Mutational analysis of a nanobody designed against ribosome-binding factor A

The target was ribosome-binding factor A from an Acidiferrobacteraceae bacterium, a protein that assists maturation of the small ribosomal subunit. The binder was a 115-residue nanobody.

Target sequence: MQRIDRTRRIGELIKRALPGIIREKCADWNMGLLSITATEVTKDLKSAIVFVTLLGSKDNQENITSLLNAESSYFRKDLSYVLDLRHTPTIEFRYDASIEKGVYLSKLIDNLKTESNINLTQDE

Starting nanobody: QVQLQESGGGLVQAGGSLRLSCAVSGIAVDKLTNYWYRQAPGKQRELVAIIDRKGAILYADSAKGRFTISRDNTKNTVYLQMDNLKPEDTAVYYCNARINGAKYWGQGTQVTVSS

Computed backbone of the complex, before any changes:
């Protein structure tokens, strides 16, 4: 197995398991809807960067990301129990604002398409 | 050996104020993420506030605008200033600290808010 395939597989395992761990341990943080947008695992498999976005939160997103990082060892411990991995990577969270921008642009594009739908759909 | 000791609880009339203290020994308080929790009789324990090592702060909705978490590194103590107290704030308040996956709890201090 190539090491690139292992980093992607481990990243997907983390992306799949970590949201449930965070919701369970931080249920009372009231941080809005947390989503993991990407996970990048280093080639030595020792570290993972986890990109997150927060929707519906009124709190400062950078504060929430800082608090998640303060608890990263706590999440890693639970990951080690959930994932059947010999070595669980360390976890670093980073805020990803690109989803919020993409949602806004998609709404704008959808509004423009609605106004011009007649021109686009005048086929027989 | 890390130990947490809460103080400052008591009986107060609605609208009043209290300041809770959490004295930390065995480690510098600025190496911890510090939490205040509370538990009313017959209810689940709930988060009140968090302050991390960098000073990032989060409040539960029930605490926003009325409670303030702070830290004094020279006294190695975490505080919860509680203003405009309401009877529903009646609970045992617990200090909690976390570092590297390890959790430490204080014994709790009773806050009772009379109408």
């Amino acid at each position: 197995m190539q090491r690139i395939d292992r980093t992607r597989r481990i990243g997907e395992l983390i992306k799949r398991a970590l949201p449930g761990i965070i919701r369970e341990k931080c249920a009372d943080w009231n941080m809005g809807l947390l989503s993991i947008t990407a996970t990048e695992v280093t080639k030595d498999l020792k570290s993972a960067i986890v990109f997150v976005t927060l929707l519906g939160s009124k709190d400062n997103q950078e504060n929430i990301t800082s608090l998640l990082n303060a608890e990263s060892s706590y999440f890693r411990k639970d990951l080690s129990y959930v994932l059947d991995l010999r070595h669980t990577p360390t976890i670093e969270f980073r805020y990803d604002a690109s989803i919020e921008k993409g949602v806004y642009l998609s709404k704008l594009i959808d509004n423009l398409k609605t106004e011009s739908n007649i021109n686009l759909t005048q086929d027989e | 050996q890390v130990q947490l000791q809460e103080s400052g609880g008591g009986l107060v009339q609605a609208g009043g104020s209290l300041r809770l203290s959490c004295a930390v020994s065995g480690i510098a308080v600025d190496k911890l993420t510090n939490y205040w929790y509370r538990q009313a009789p017959g209810k689940q324990r709930e988060l009140v506030a968090i302050i991390d090592r960098k000073g990032a702060i989060l409040y539960a909705d029930s605490a926003k605008g009325r409670f303030t978490i702070s830290r004094d590194n020279t006294k190695n103590t975490v505080y919860l200033q509680m203003d405009n107290l309401k009877p529903e704030d009646t609970a045992v308040y617990y200090c909690n600290a976390r570092i590297n996956g390890a959790k430490y709890w204080g014994q709790g201090t009773q806050v009772t808010v009379s109408s």

The site comprised a helical stretch of the target, from Asn63 to Lys77, and a loop bearing Asp28, Trp29 and Asn30. It offered hydrophobic surface at Trp29 and Leu67, a negative charge at Glu71 and an aromatic ring at Tyr74. Residues were numbered sequentially along each chain, without an antibody numbering scheme.

All structures and outcomes reflect how a structure prediction model saw the interface, and none came from an experiment. Each design was built on and compared with the best one so far, termed the incumbent.

(1) The first design combined N34I in CDR1 with D52N in CDR2 and ranked far lower than the starting nanobody, which remained the incumbent. Binder Asn34 had made no persistent contact, whereas Asp52 had hydrogen-bonded to target Ser66 and rested against Leu67. The mutant could not be placed reliably on the target, so no new contacts were available to explain the decline.

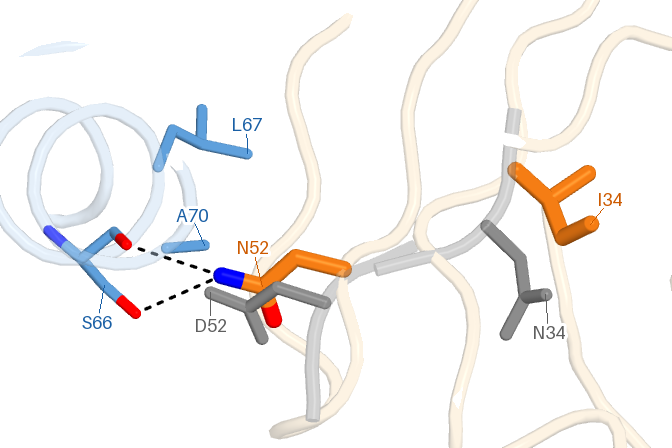
D52N and N34I near target Ser66, Leu67 and Ala70, with old side chains in gray, new ones in orange and target residues in blue. Each close-up shows one of several predicted models, with close polar atoms joined by dashes; the text follows the consensus of the predictions, so the two can differ.

(2) D52N alone was also a far poorer predicted binder and was discarded. Asparagine keeps the size of aspartate but removes its charge, and no dependable pose remained to show whether the contacts with target Ser66 and Leu67 survived. In the starting background, this small change was therefore sufficient for a large decline.

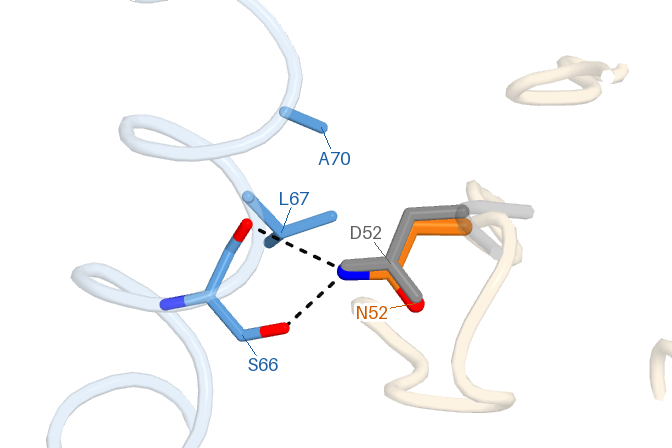
D52N beside target Ser66, Leu67 and Ala70.

(3) R53S, in CDR2, ranked higher and became the incumbent. Neither arginine nor serine made lasting contact with the target. Elsewhere, the backbone of binder Ala102 gained a hydrogen bond to target Tyr74, while binder Leu47 lost its packing against target Trp29. The benefit was presumably indirect, perhaps because removing a long, charged side chain let the nanobody settle differently.

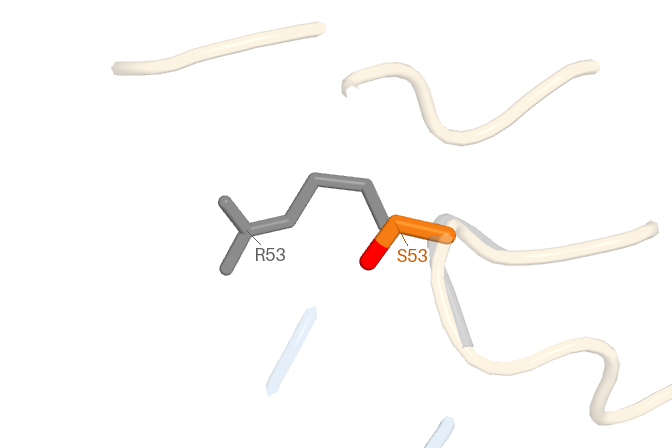
R53S, with no target residue near enough to be drawn.

(4) N34I and D52N, now added to the Ser53 background, were predicted to boost binding, and both were carried forward. Binder Ile34, like the asparagine it replaced, had no regular target partner. Asn52 kept the aspartate's contacts with target Ser66 and Leu67 and added a hydrogen bond to the Ser66 backbone, plausibly because an amide can donate hydrogen bonds where a carboxylate cannot. Binder Leu47 also regained target Trp29. The mutations could not be credited separately, but comparison with design 1 showed that their joint effect depended on residue 53.

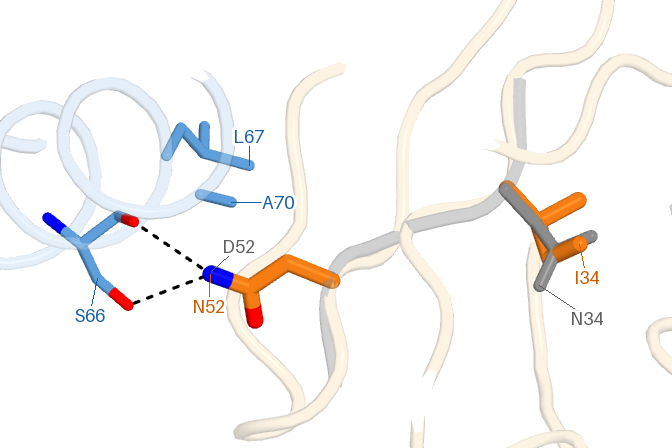
D52N and N34I in the Ser53 background, with target Ser66, Leu67 and Ala70.

(5) With T33V, I50L and G101M, the nanobody was much less likely to bind, by the model, and the incumbent stood. Binder Thr33 had only grazed target Ala70 and Glu71, Ile50 had packed against Trp29 and Leu67, and the Gly101 backbone had hydrogen-bonded to Tyr74. The mutant had no well-defined pose. A lost hydroxyl, altered branching or added bulk could each have been responsible.

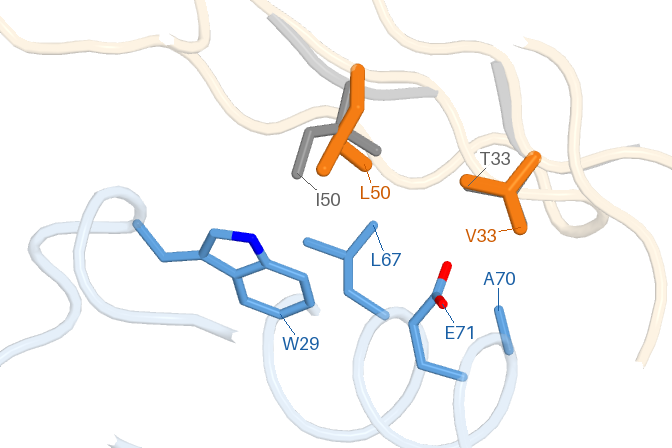
I50L and T33V laid onto the earlier design's pose, with target Trp29, Leu67, Ala70 and Glu71.

(6) K103L, in CDR3, was predicted to diminish binding greatly and was not kept. Binder Lys103 had lain against target Tyr74, but leucine found no stable partner. The binder also lost Tyr35 packing on target Glu71, Leu58 packing on Trp29 and the Ala102 backbone bond to Tyr74, although its Tyr37 gained a hydrogen bond and packing with target Asp28. These scattered changes suggested a shifted pose. The long, flexible lysine may have suited the Tyr74 ring better than a shorter, branched side chain.

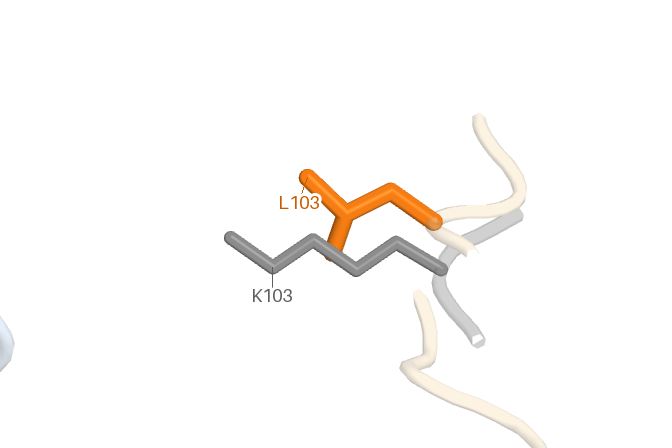
K103L with the old binder laid onto the new pose, where no target residue is close enough to be drawn.

(7) The combination of K31I, G55D and G101T was a better predicted binder and replaced the incumbent. Binder positions 31 and 55 had no consistent target contact before or after. Thr101 preserved the backbone hydrogen bond to target Tyr74 and added packing against Ser73, which glycine had no side chain to provide. This was a plausible source of the gain, although no design isolated it.

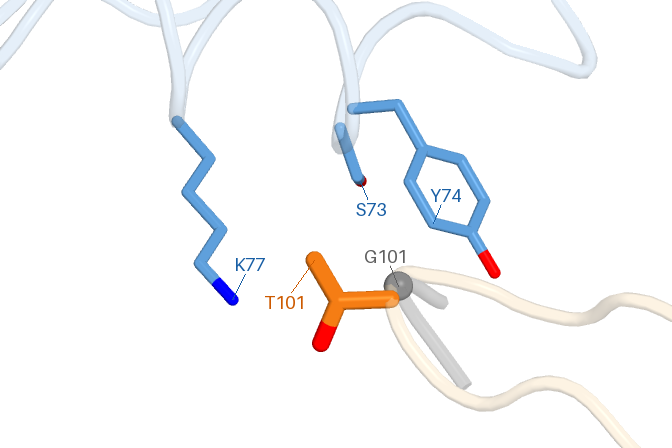
G101T beside target Ser73, Tyr74 and Lys77.

(8) A design carrying T33Y, I57F and R98P ranked far lower and was set aside. In the incumbent, binder Thr33 lay at the edge of target Ala70 and Glu71, the Ile57 backbone hydrogen-bonded to Asn63, and Arg98 formed a salt bridge with Glu71 while packing on Tyr74. No trustworthy pose emerged for the mutant. Proline cannot form that salt bridge and constrains the backbone, but the new aromatic residues may also have contributed.

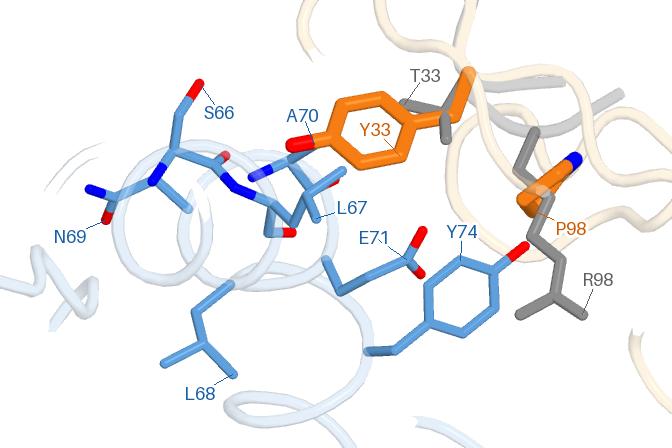
T33Y and R98P laid onto the earlier design's pose, with target residues Ser66 through Glu71 and Tyr74.

(9) I57Y left the ranking essentially unchanged, and the incumbent was retained. Binder Tyr57 made the same backbone hydrogen bond to target Asn63 as isoleucine had, although binder Ile50 lost its packing on target Leu67. A contact made through the main chain probably explained why so different a side chain was tolerated.

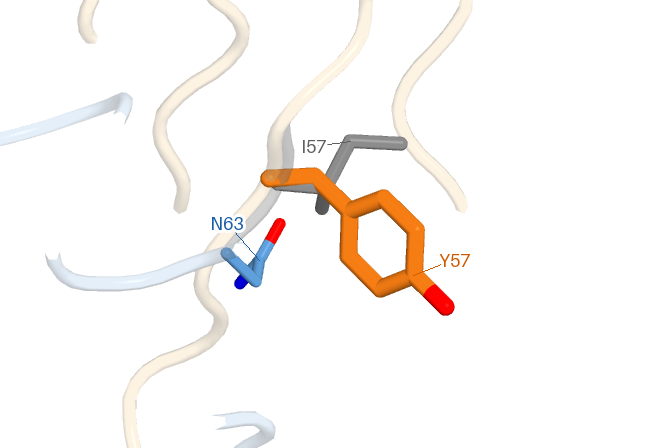
I57Y beside target Asn63.

(10) The R98K design was predicted to bind more weakly and was not adopted. Binder Lys98 still packed against target Tyr74, but the salt bridge to Glu71 disappeared. Positive charge alone thus seemed insufficient, and the longer reach and broad guanidinium group of arginine probably fitted this glutamate better.

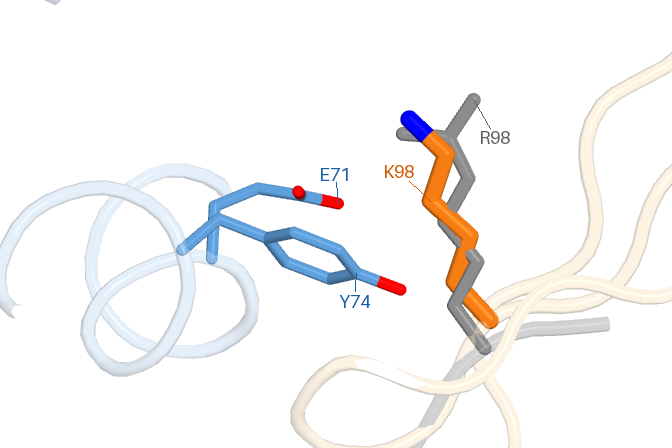
R98K with target Glu71 and Tyr74.

(11) Y35N, in CDR1, gave a much poorer predicted binder, leaving the incumbent in place. Binder Tyr35 had both hydrogen-bonded to target Glu71 and packed against it, and the mutant's placement was uncertain. Asparagine can form hydrogen bonds, but it was probably too short to replace the tyrosine hydroxyl and had no ring for packing.

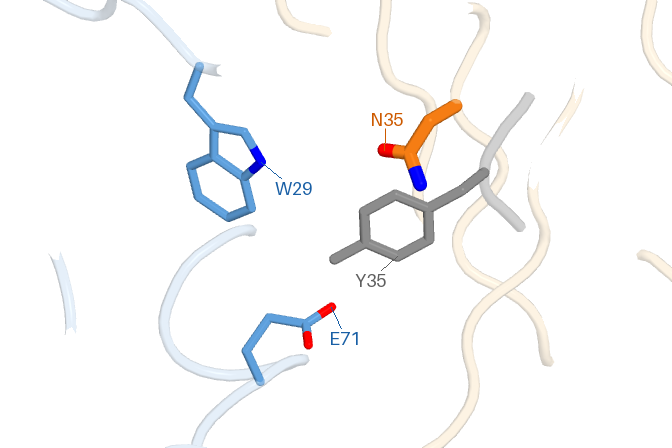
Y35N with target Trp29 and Glu71.

(12) Together, L58M and T101H were predicted to diminish binding sharply, and neither was kept. Binder Met58 retained the leucine's packing on target Trp29 and Leu67 and also reached Asn60. His101 packed against target Ser73 and Lys77 but lacked the backbone hydrogen bond to Tyr74. Binder Tyr35 and Arg98 stopped packing on target Glu71 and Tyr74, respectively. The new peripheral contacts apparently did not offset these central losses, though neither mutation was tested alone.

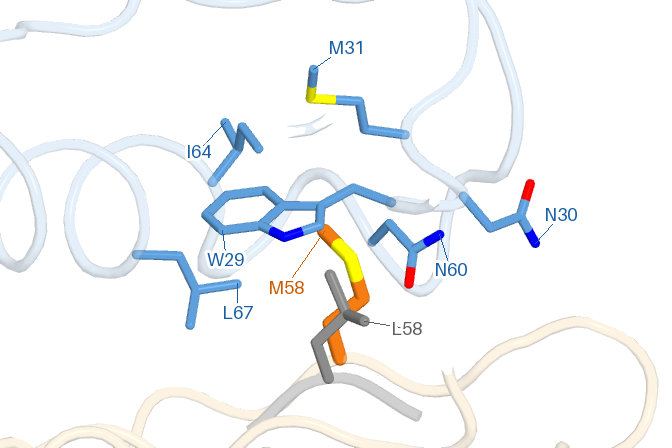
L58M among target Trp29, Asn30, Met31, Asn60, Ile64 and Leu67.

(13) Y35W with I57L ranked far below the incumbent and was dropped. The model gave no credible arrangement in which to follow the contacts of binder position 35 with target Glu71, or of the position 57 backbone with Asn63. Since position 57 had tolerated tyrosine, Trp35 was the likelier cause, being bulkier than tyrosine and lacking its hydroxyl.

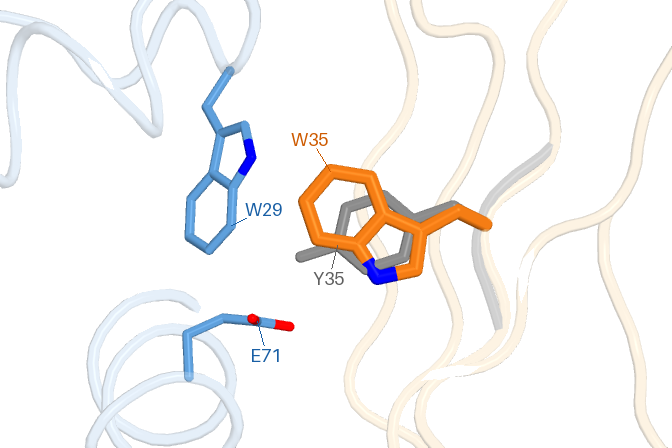
Y35W laid onto the earlier design's pose, with target Trp29 and Glu71.

(14) T33K made binding far less likely, by the model, and was rejected. Binder Thr33 had only brushed target Ala70 and Glu71, and although lysine might have paired with that glutamate, the mutant found no settled pose. Such light contacts did not explain so large a decline. Threonine may have helped to shape CDR1 or fitted a confined space.

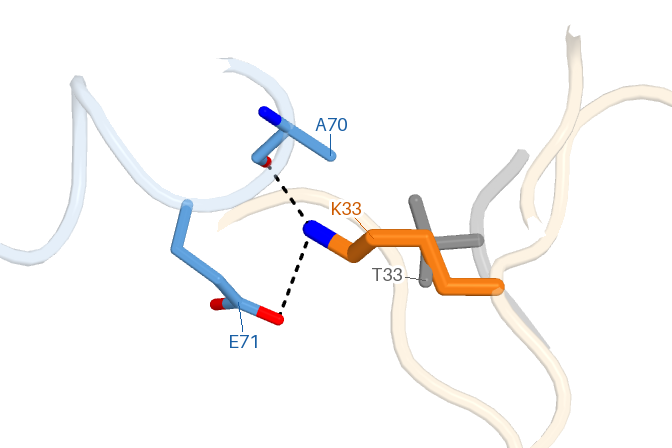
T33K near target Ala70 and Glu71.

(15) The design with R98I and T101M was predicted to bind much more weakly, so the incumbent stayed. Binder Ile98 packed on target Tyr74 but could not form the salt bridge with Glu71. Met101, like His101 earlier, touched target Ser73 and Lys77 and lost the backbone bond to Tyr74. Binder Ala102 and Lys103 also lost their contacts with that tyrosine. Either mutation could have loosened CDR3 from the helix.

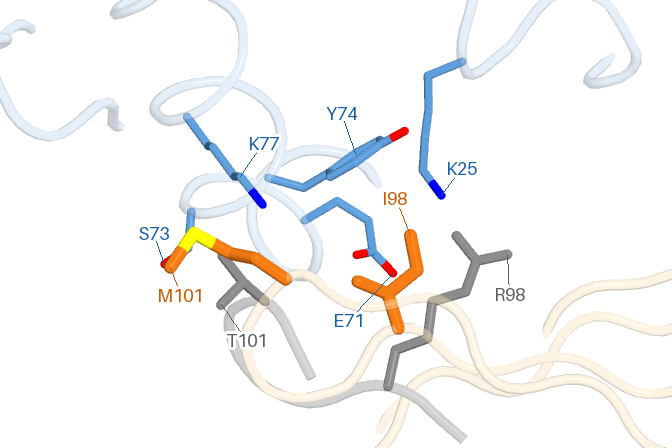
T101M and R98I with target Lys25, Glu71, Ser73, Tyr74 and Lys77.

(16) Combining I50V, N100R and K103G produced a far poorer predicted binder, which was not retained. The smaller binder Val50 kept target Leu67 but no longer reached Trp29. Arg100, like Asn100, only skimmed target Ser73 and Tyr74, while Gly103 gave up the lysine's packing on Tyr74. Binder Tyr35 also lost its packing against target Glu71. Reduced coverage of both aromatic target residues was a reasonable explanation, but the individual effects were unresolved.

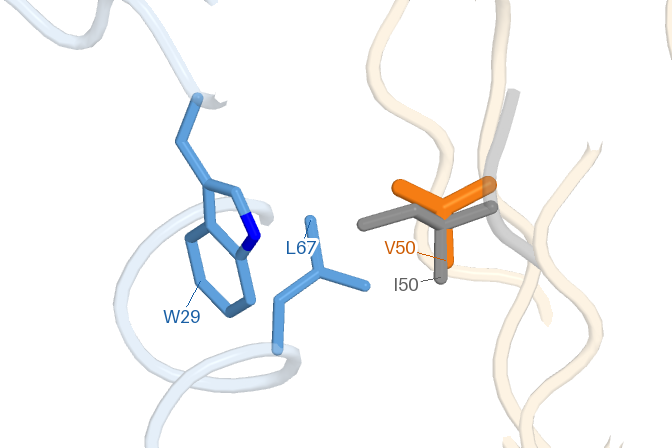
I50V with target Trp29 and Leu67.

The best design overall was design 7, which carried K31I, N34I, D52N, R53S, G55D and G101T. It ranked far higher than the starting nanobody, and its interface was predicted with moderate confidence.

Final nanobody: QVQLQESGGGLVQAGGSLRLSCAVSGIAVDILTIYWYRQAPGKQRELVAIINSKDAILYADSAKGRFTISRDNTKNTVYLQMDNLKPEDTAVYYCNARINTAKYWGQGTQVTVSS

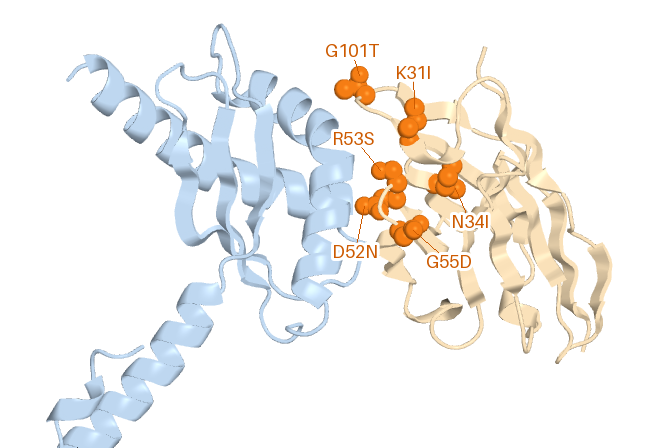
The whole final complex, with the target in pale blue, the binder in pale orange and side chains that differ from the start as orange spheres.

The predictions favored a binder that engaged target Glu71 with both Tyr35 and Arg98, and that surrounded target Tyr74 with the side chains of Arg98 and Lys103 and the backbone of residues 101 and 102. A compact threonine at binder position 101 suited the neighboring target Ser73. Aliphatic side chains at binder positions 47, 50 and 58 covered target Trp29, with the latter two also meeting Leu67, and binder Asp61 hydrogen-bonded to target Asn30. Binder Asn52 suited target Ser66, but was favored only in a design that also had Ser53 and Ile34. Position 57, which bound target Asn63 through its backbone, accepted isoleucine or tyrosine.

The predictions argued against replacing binder Tyr35, Arg98 or Lys103, even with a similar residue in the case of Arg98, and against lysine at position 33. Bulky residues at 101 and changes at 50 or 58 were disfavored less certainly, because they appeared only alongside other mutations.